Shaping a nanobody against a CHC2-type zinc finger protein

A tryptophan sits in a loop beside a patch of strand residues on the target, a zinc finger CHC2-type domain-containing protein from an unclassified Candidatus Peregrinibacteria bacterium. The binder is a nanobody, numbered sequentially rather than by an antibody scheme. Every structure and binding outcome here comes from computation, not experiment.

Target sequence, possibly one domain of the protein: MRTDFARLRQIPILSVAEALGMPLVKLGGRNWAMKSPERPREASSLVLDMKTNTWRRWSGKTQNGVDHGSTIDLVIHIRECSLQQATEFLTSRFI

Starting nanobody: QVQLQESGGGLVQAGGSLRLSCAASGSSFSDYYMGWYRQAPGKQRELVAHSITEGHTGYADSVKGRFTISRDNAKNTVYLQMNSLKPEDTAVYYCNAIRNEIGGGYRRYWGQGTQVTVSS

Computed backbone of the complex, before any changes:
């Protein structure tokens, strides 16, 4: 069965972040951020962009080789998993 | 397509202050995440400060409490106020603009840089 990466990238990134269990705070406009683990009332450097359906971690910290990208890359980053595992996560929950 | 021009660099004594400016021309400025990077001789370019839409900002640990980034979308300009300067802040400072794109890609634009030299 062929994986449709374009379809997975179109899943709303806020929905993906919620499915990943990320604690979120709205920054206003098109942006949300993950809450800081150290200061839970503050935003971290991990920012979602709802206009482009993308994310970026501004600290430059990478997990499993990524610090920005699409929904798929967010799963890889947060769960520290393979591409195959990330697509399975998204498919099982949203497709 | 944005062009970036930095200004405000120079020679300053330790403990002093400088304000860098970055004027942007071209496409809609409000779509860009703006940042300041610096590169000291023999070192990799590093993020110093960034400004996300609606005033969300972040700083490298080495500059927190001393540097302040701000942006003025009406003037298409981003600033870096640098206080309590130290010799280790000596570097070329680069303005940077990022526009994320649908699909997870992005475009990144750099200015030509402005030299900051902090003497002891």
């Amino acid at each position: 069965m062929r994986t449709d990466f374009a379809r997975l990238r179109q899943i709303p990134i806020l929905s993906v972040a919620e499915a990943l269990g990320m604690p979120l705070v709205k920054l206003g406009g098109r942006n949300w951020a993950m809450k800081s683990p150290e200061r839970p009332r503050e935003a971290s450097s991990l920012v979602l962009d709802m206009k482009t359906n993308t994310w970026r971690r501004w600290s430059g910290k990478t997990q499993n080789g990524v610090d920005h990208g699409s929904t798929i890359d967010l799963v890889i980053h947060i769960r520290e998993c393979s591409l195959q595992q990330a697509t399975e996560f998204l498919t099982s929950r949203f497709i | 397509q944005v062009q970036l021009q930095e200004s405000g660099g120079g020679l300053v004594q330790a403990g002093g202050s400088l304000r860098l400016s970055c004027a942007a021309s071209g496409s809609s400025f409000s779509d860009y995440y703006m940042g300041w990077y610096r590169q000291a001789p023999g070192k990799q370019r590093e993020l110093v400060a960034h400004s996300i839409t609606e005033g969300h900002t972040g700083y490298a640990d080495s500059v927190k409490g001393r540097f302040t980034i701000s942006r003025d979308n009406a003037k298409n300009t981003v600033y870096l106020q640098m206080n309590s300067l130290k010799p280790e802040d000596t570097a070329v400072y680069y303005c940077n603009a990022i526009r994320n794109e649908i699909g997870g890609g992005y475009r990144r634009y750099w200015g030509q840089g402005t030299q900051v030299t902090v003497s002891s």

Each step makes substitutions in the parent, the best design so far. Substitutions are always in the binder.

Step 1. If I98R+Y106H, both in CDR3, were the only difference from the parent, would binding stay the same?

Prediction: No, it would fall sharply. In the parent, Ile98 lies against target Arg56 and Trp58, and Tyr106 against target His68. The variant cannot be placed reliably on the target. Arg98 may be repelled by the target's arginine, but the two substitutions cannot be judged separately.

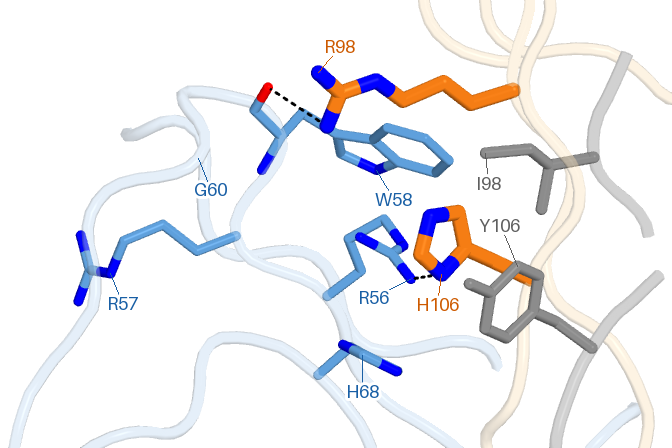
I98R+Y106H near target Arg56, Trp58 and His68, with old side chains gray, new ones orange and target residues blue. In every panel, a dashed line is a polar contact in that particular model; the text counts only contacts that most of the models share.

Step 2. Say we engineer N100D+I102G into CDR3. Gain, loss, or no real change in binding?

Prediction: A large loss. The parent's Asn100 and Ile102 both touch target Thr52, and Asn100 hydrogen-bonds to target Thr54. No dependable complex emerges for the variant. Adding a charge while removing a hydrophobic side chain may suit this uncharged patch poorly.

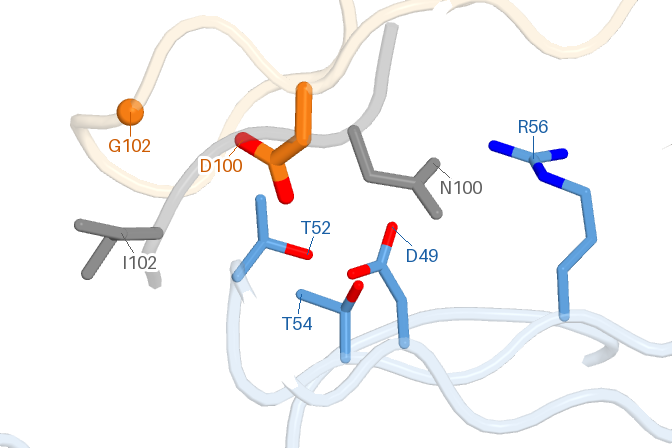
N100D+I102G laid onto the parent's pose, near target Asp49, Thr52 and Thr54.

Step 3. What does I52L+N100P, in CDR2 and CDR3, do to complex formation?

Prediction: Complex formation is favoured. Where Ile52 touched only target Trp58, Leu52 also reaches target Asn31 and Val47. Pro100 gives up the hydrogen bond to target Thr54 but stays against target Thr52. Leucine may fit better and proline may stiffen the loop, though neither is tested alone. This variant becomes the parent.

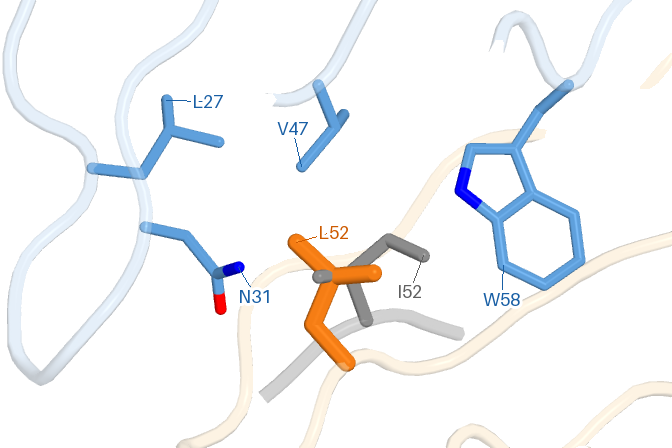
I52L among target Leu27, Asn31, Val47 and Trp58.

Step 4. Does I98V in CDR3 improve, impair or maintain binding?

Prediction: It likely impairs binding. Ile98 rests against target Arg56 and Trp58, whereas valine only grazes the arginine. One carbon shorter, it seems unable to span the gap.

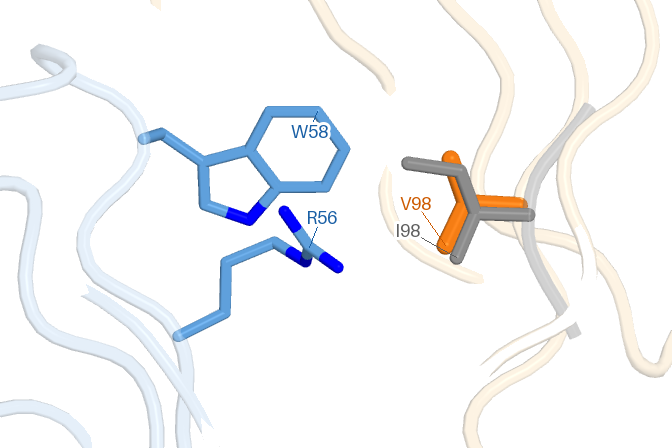
I98V beside target Arg56 and Trp58.

Step 5. Is it fair to say that I98F+I102G, both in CDR3, outperforms the parent in binding?

Prediction: No, it underperforms. Phe98 keeps target Arg56 but trades target Trp58 for His68, and Gly102 retains little of isoleucine's contact with target Thr52. The binder's framework gains contacts, including hydrogen bonds from Tyr37, while its Asp31 loses salt bridges to target Arg30 and Lys51. The ring's bulk, the missing side chain or both could be responsible.

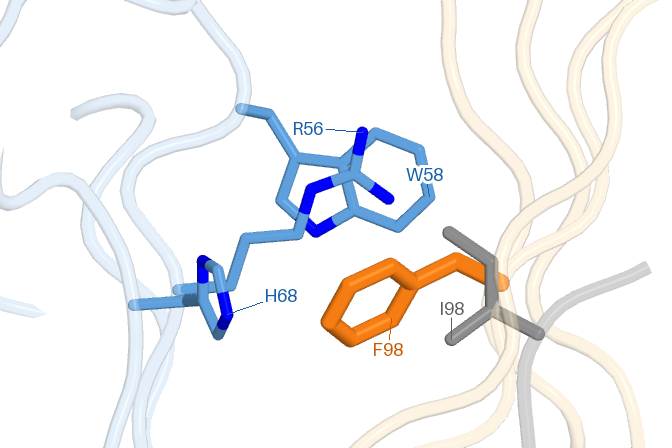
I98F beside target Arg56, Trp58 and His68.

Step 6. Does G103N+G104Q in CDR3 strengthen the binder's hold?

Prediction: No, the hold gets much weaker. Both glycines only skim the target. Asn103 adds contacts with target Arg9 and Gln10 and hydrogen bonds to target Thr52 and Asn53, while Gln104 remains marginal. Binder Asp31 loses its salt bridge to target Arg30. The contacts hardly explain so large a drop; perhaps the loop needs glycine's backbone freedom.

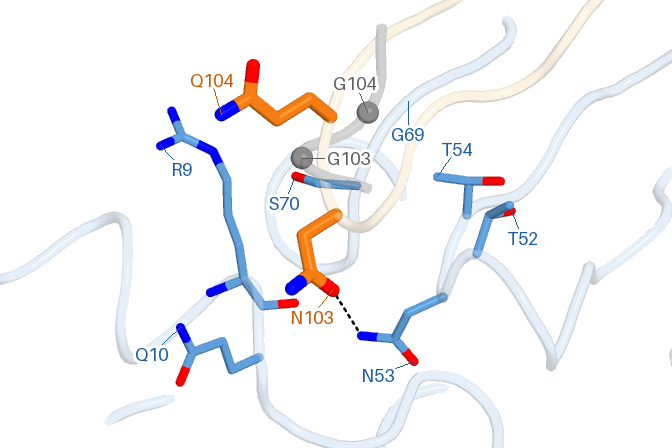
G103N+G104Q near target Arg9, Gln10, Thr52, Asn53 and Thr54.

Step 7. With Y33K in CDR1 as the only change, would binding match the parent's?

Prediction: No, it would decrease greatly. Tyr33 hydrogen-bonds to target Asn31 and Asp49 and lies against Asp49 and Trp58. Lysine keeps the Asn31 bond and the Trp58 contact, and forms a salt bridge with Asp49. However, it brings positive charge near target Arg30, and binder Asp31 loses its salt bridges. An ion pair seems a poor replacement for a ring tipped with a hydroxyl.

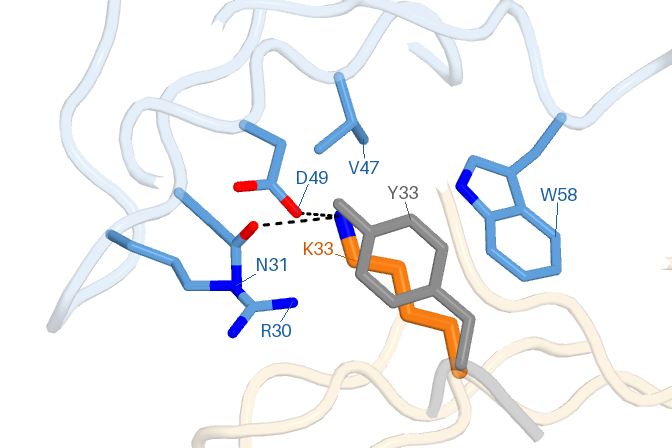
Y33K near target Arg30, Asn31, Asp49 and Trp58.

Step 8. Suppose we put R108E into CDR3. Is binding gained, lost or unchanged?

Prediction: No real change. Although Arg108 lay near target Arg56 in the starting design, it has no lasting target contact in this parent, and neither does glutamate. That probably explains why reversing the charge matters so little. The parent stays.

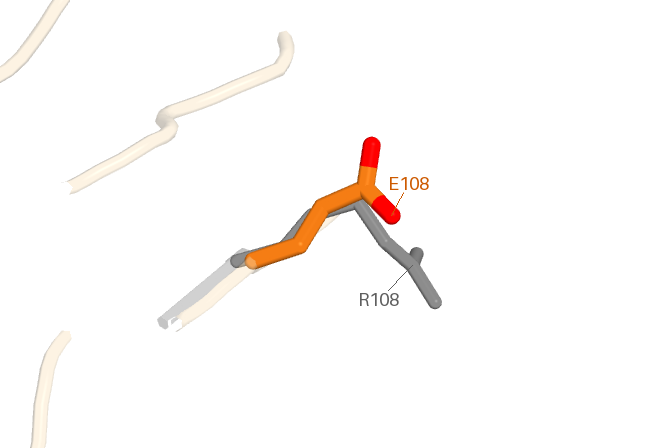
R108E, with no target residue close enough to draw.

Step 9. How does Y33R+Y106I, in CDR1 and CDR3, affect complex formation?

Prediction: It is strongly disfavoured. Gone are the ring that bonds to target Asn31 and Asp49 and the ring that meets target His68, and the variant finds no convincing placement. The result echoes Y33K, though Ile106 may contribute.

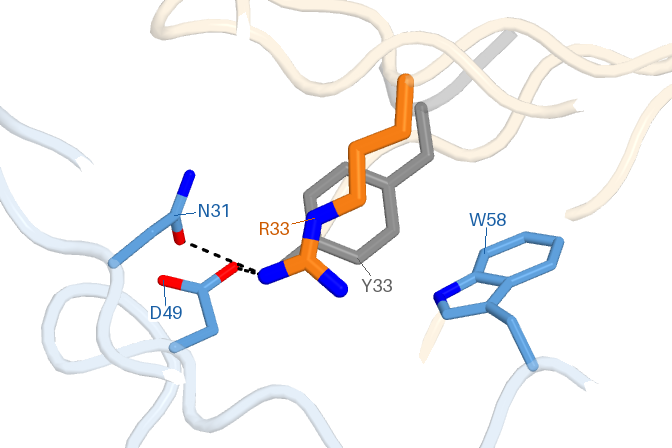
Y33R near target Asn31, Asp49 and Trp58.

Step 10. Would you expect H50Y+R108E, in CDR2 and CDR3, to improve, impair or maintain binding?

Prediction: It likely improves binding. Tyr50 meets target Trp58 as histidine did, and Glu108 stays clear of the target. Binder Asp61 gains a salt bridge to target Arg39, while binder Asp31 loses its own. Since R108E alone changed little, H50Y is the probable cause, perhaps because a larger ring covers the tryptophan better. Both substitutions pass into the new parent.

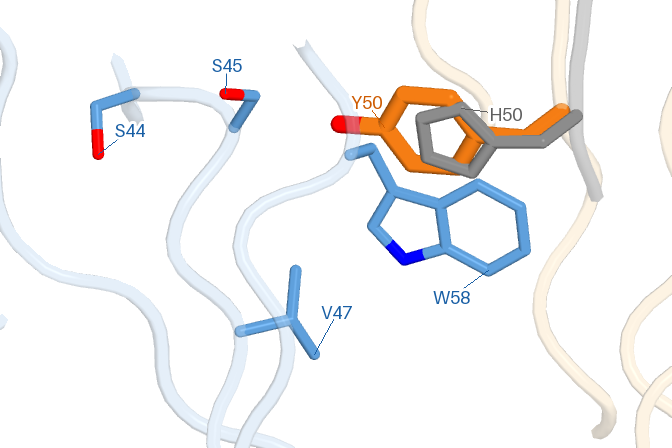
H50Y near target Ser44, Ser45, Val47 and Trp58.

Step 11. Can we say that Y33H in CDR1 binds better than the parent?

Prediction: No, it falls far behind. Histidine still touches target Trp58, but the tyrosine's hydrogen bonds to target Asn31 and Asp49 vanish, and new framework contacts do not compensate. A ring alone appears insufficient here without the reach of tyrosine's hydroxyl.

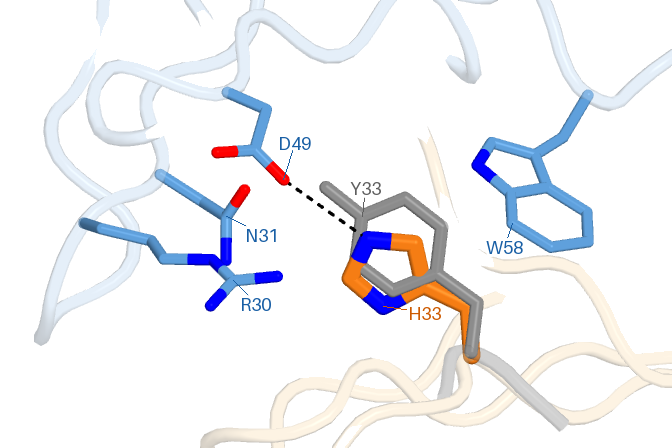
Y33H near target Arg30, Asn31, Asp49 and Trp58.

Step 12. Does I98L in CDR3 tighten the binder's grip?

Prediction: Yes, it strengthens binding. Leucine keeps isoleucine's contact with target Arg56 but lets go of target Trp58. Binder Asp31 regains a salt bridge to target Lys51, and binder Asp61 loses the one to target Arg39. These contacts do not clearly explain the gain, though leucine's branching, farther from the backbone, may fit the arginine better. This variant becomes the parent.

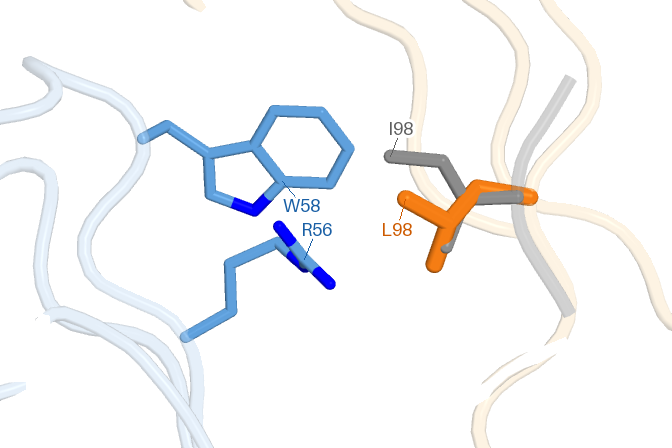
I98L beside target Arg56 and Trp58.

Step 13. If only I102W in CDR3 set the variant apart, would binding stay the same?

Prediction: Yes, about the same. Tryptophan keeps isoleucine's contact with target Thr52 and extends to target Gln10 and Asn53, while binder Tyr106 picks up target Arg56. There seems to be room for bulk but little reward, and Ile102 stays.

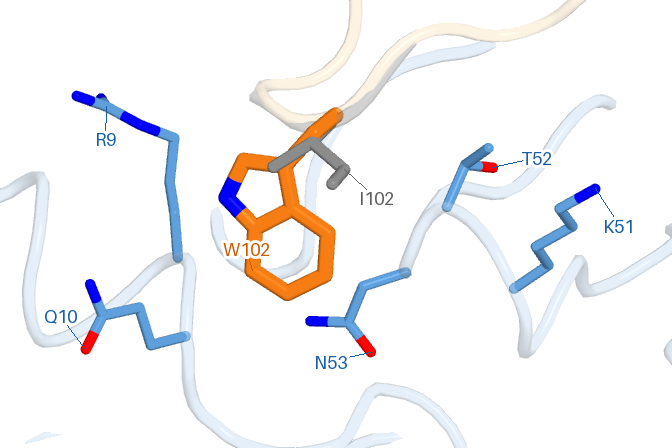
I102W near target Gln10, Thr52 and Asn53.

Step 14. Say we introduce Y33S+L52Y in CDR1 and CDR2. Gain, loss, or no real change?

Prediction: A large loss. Ser33 keeps only the tyrosine's hydrogen bond to target Asp49. Tyr52 touches target Asn31 and Val47 as leucine did, but exchanges target Trp58 for Asp49, and the binder sits differently. Neither position now covers the tryptophan, which may be the cost.

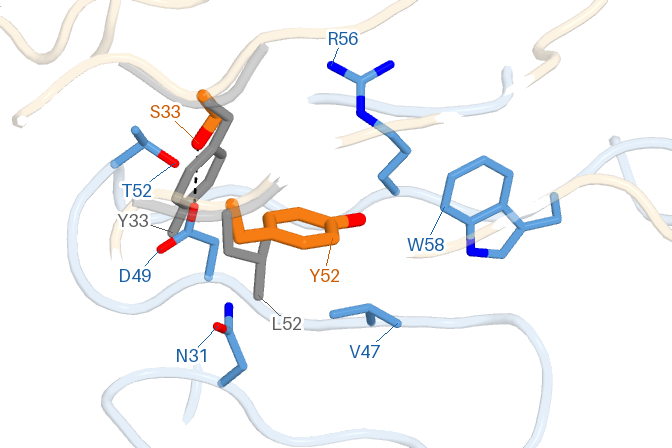
Y33S+L52Y near target Asn31, Val47, Asp49 and Trp58, with the parent laid onto the new pose.

Step 15. What is the effect of H56F in CDR2 on complex formation?

Prediction: It is essentially unaffected. Both rings lie against target Leu27, and phenylalanine also reaches target Ala43. The added hydrophobic contact appears to count for little, and His56 stays.

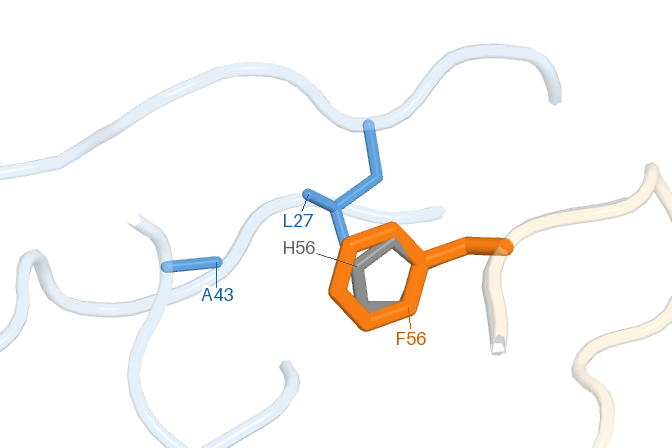
H56F beside target Leu27 and Ala43.

Step 16. Is D31W+Y33G in CDR1 likely to improve, impair or maintain binding?

Prediction: It likely impairs binding severely. Tryptophan cannot form Asp31's salt bridges to target Arg30 and Lys51, and glycine offers none of Tyr33's side-chain contacts. The modelled complex is unreliable. Earlier steps suggest that losing the tyrosine could suffice, so the effect of Trp31 is unknown.

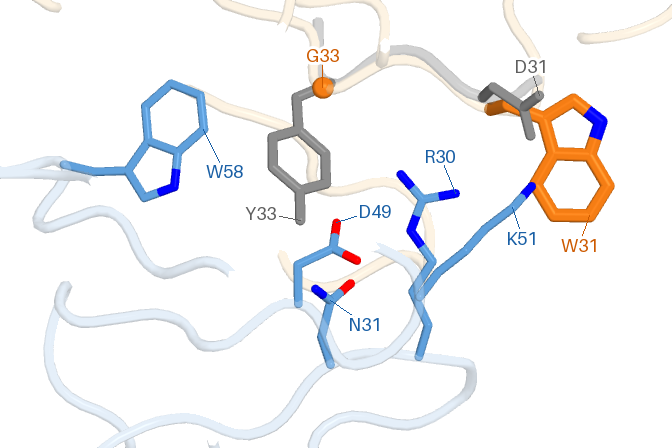
D31W+Y33G laid onto the parent's pose, near target Arg30, Asn31, Asp49, Lys51 and Trp58.

Step 17. Is it accurate to say that L52F+G104K, in CDR2 and CDR3, outbinds the parent?

Prediction: No, it does far worse. Leu52 nestles among target Asn31, Val47 and Trp58, and Gly104 passes lightly over target Thr54 and His68 to Ser70. The variant settles into no trustworthy position. Either larger side chain could crowd its surroundings.

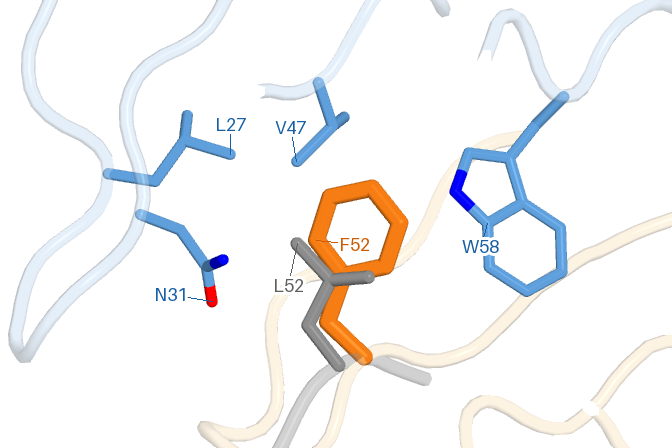
L52F among target Leu27, Asn31, Val47 and Trp58.

The best design overall comes from step 12 and carries H50Y+I52L+I98L+N100P+R108E. It is predicted to bind far better than the start, with a confidently modelled interface.

Final nanobody: QVQLQESGGGLVQAGGSLRLSCAASGSSFSDYYMGWYRQAPGKQRELVAYSLTEGHTGYADSVKGRFTISRDNAKNTVYLQMNSLKPEDTAVYYCNALRPEIGGGYREYWGQGTQVTVSS

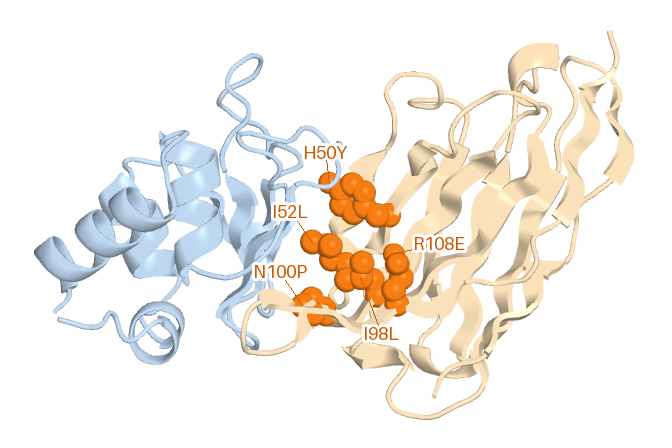
The whole final complex, with the target pale blue, the binder pale orange and side chains that differ from the start as orange spheres.

The predictions favour a binder that surrounds target Trp58 with aromatic and aliphatic side chains: Tyr33, Leu47, Tyr50 and Leu52. Tyr33 appears the most demanding, since it also hydrogen-bonds to target Asn31 and Asp49, and every variant replacing it fares far worse. In CDR3, they favour leucine at 98 against target Arg56, over isoleucine or valine, with Pro100 and a hydrophobic residue at 102 against target Thr52. Binder Asp31 pairs with target Arg30 and Lys51, although one improvement comes despite losing those bridges. Position 56 accepts histidine or phenylalanine, 102 isoleucine or tryptophan, and 108 either charge.

Above all, the predictions argue against replacing Tyr33, even with a positive residue that can pair with target Asp49. On the weaker evidence of paired substitutions, they also discourage aromatic rings at 52, arginine or phenylalanine at 98, glycine at 102, side chains at Gly103 and Gly104, and replacing Tyr106 beside target His68.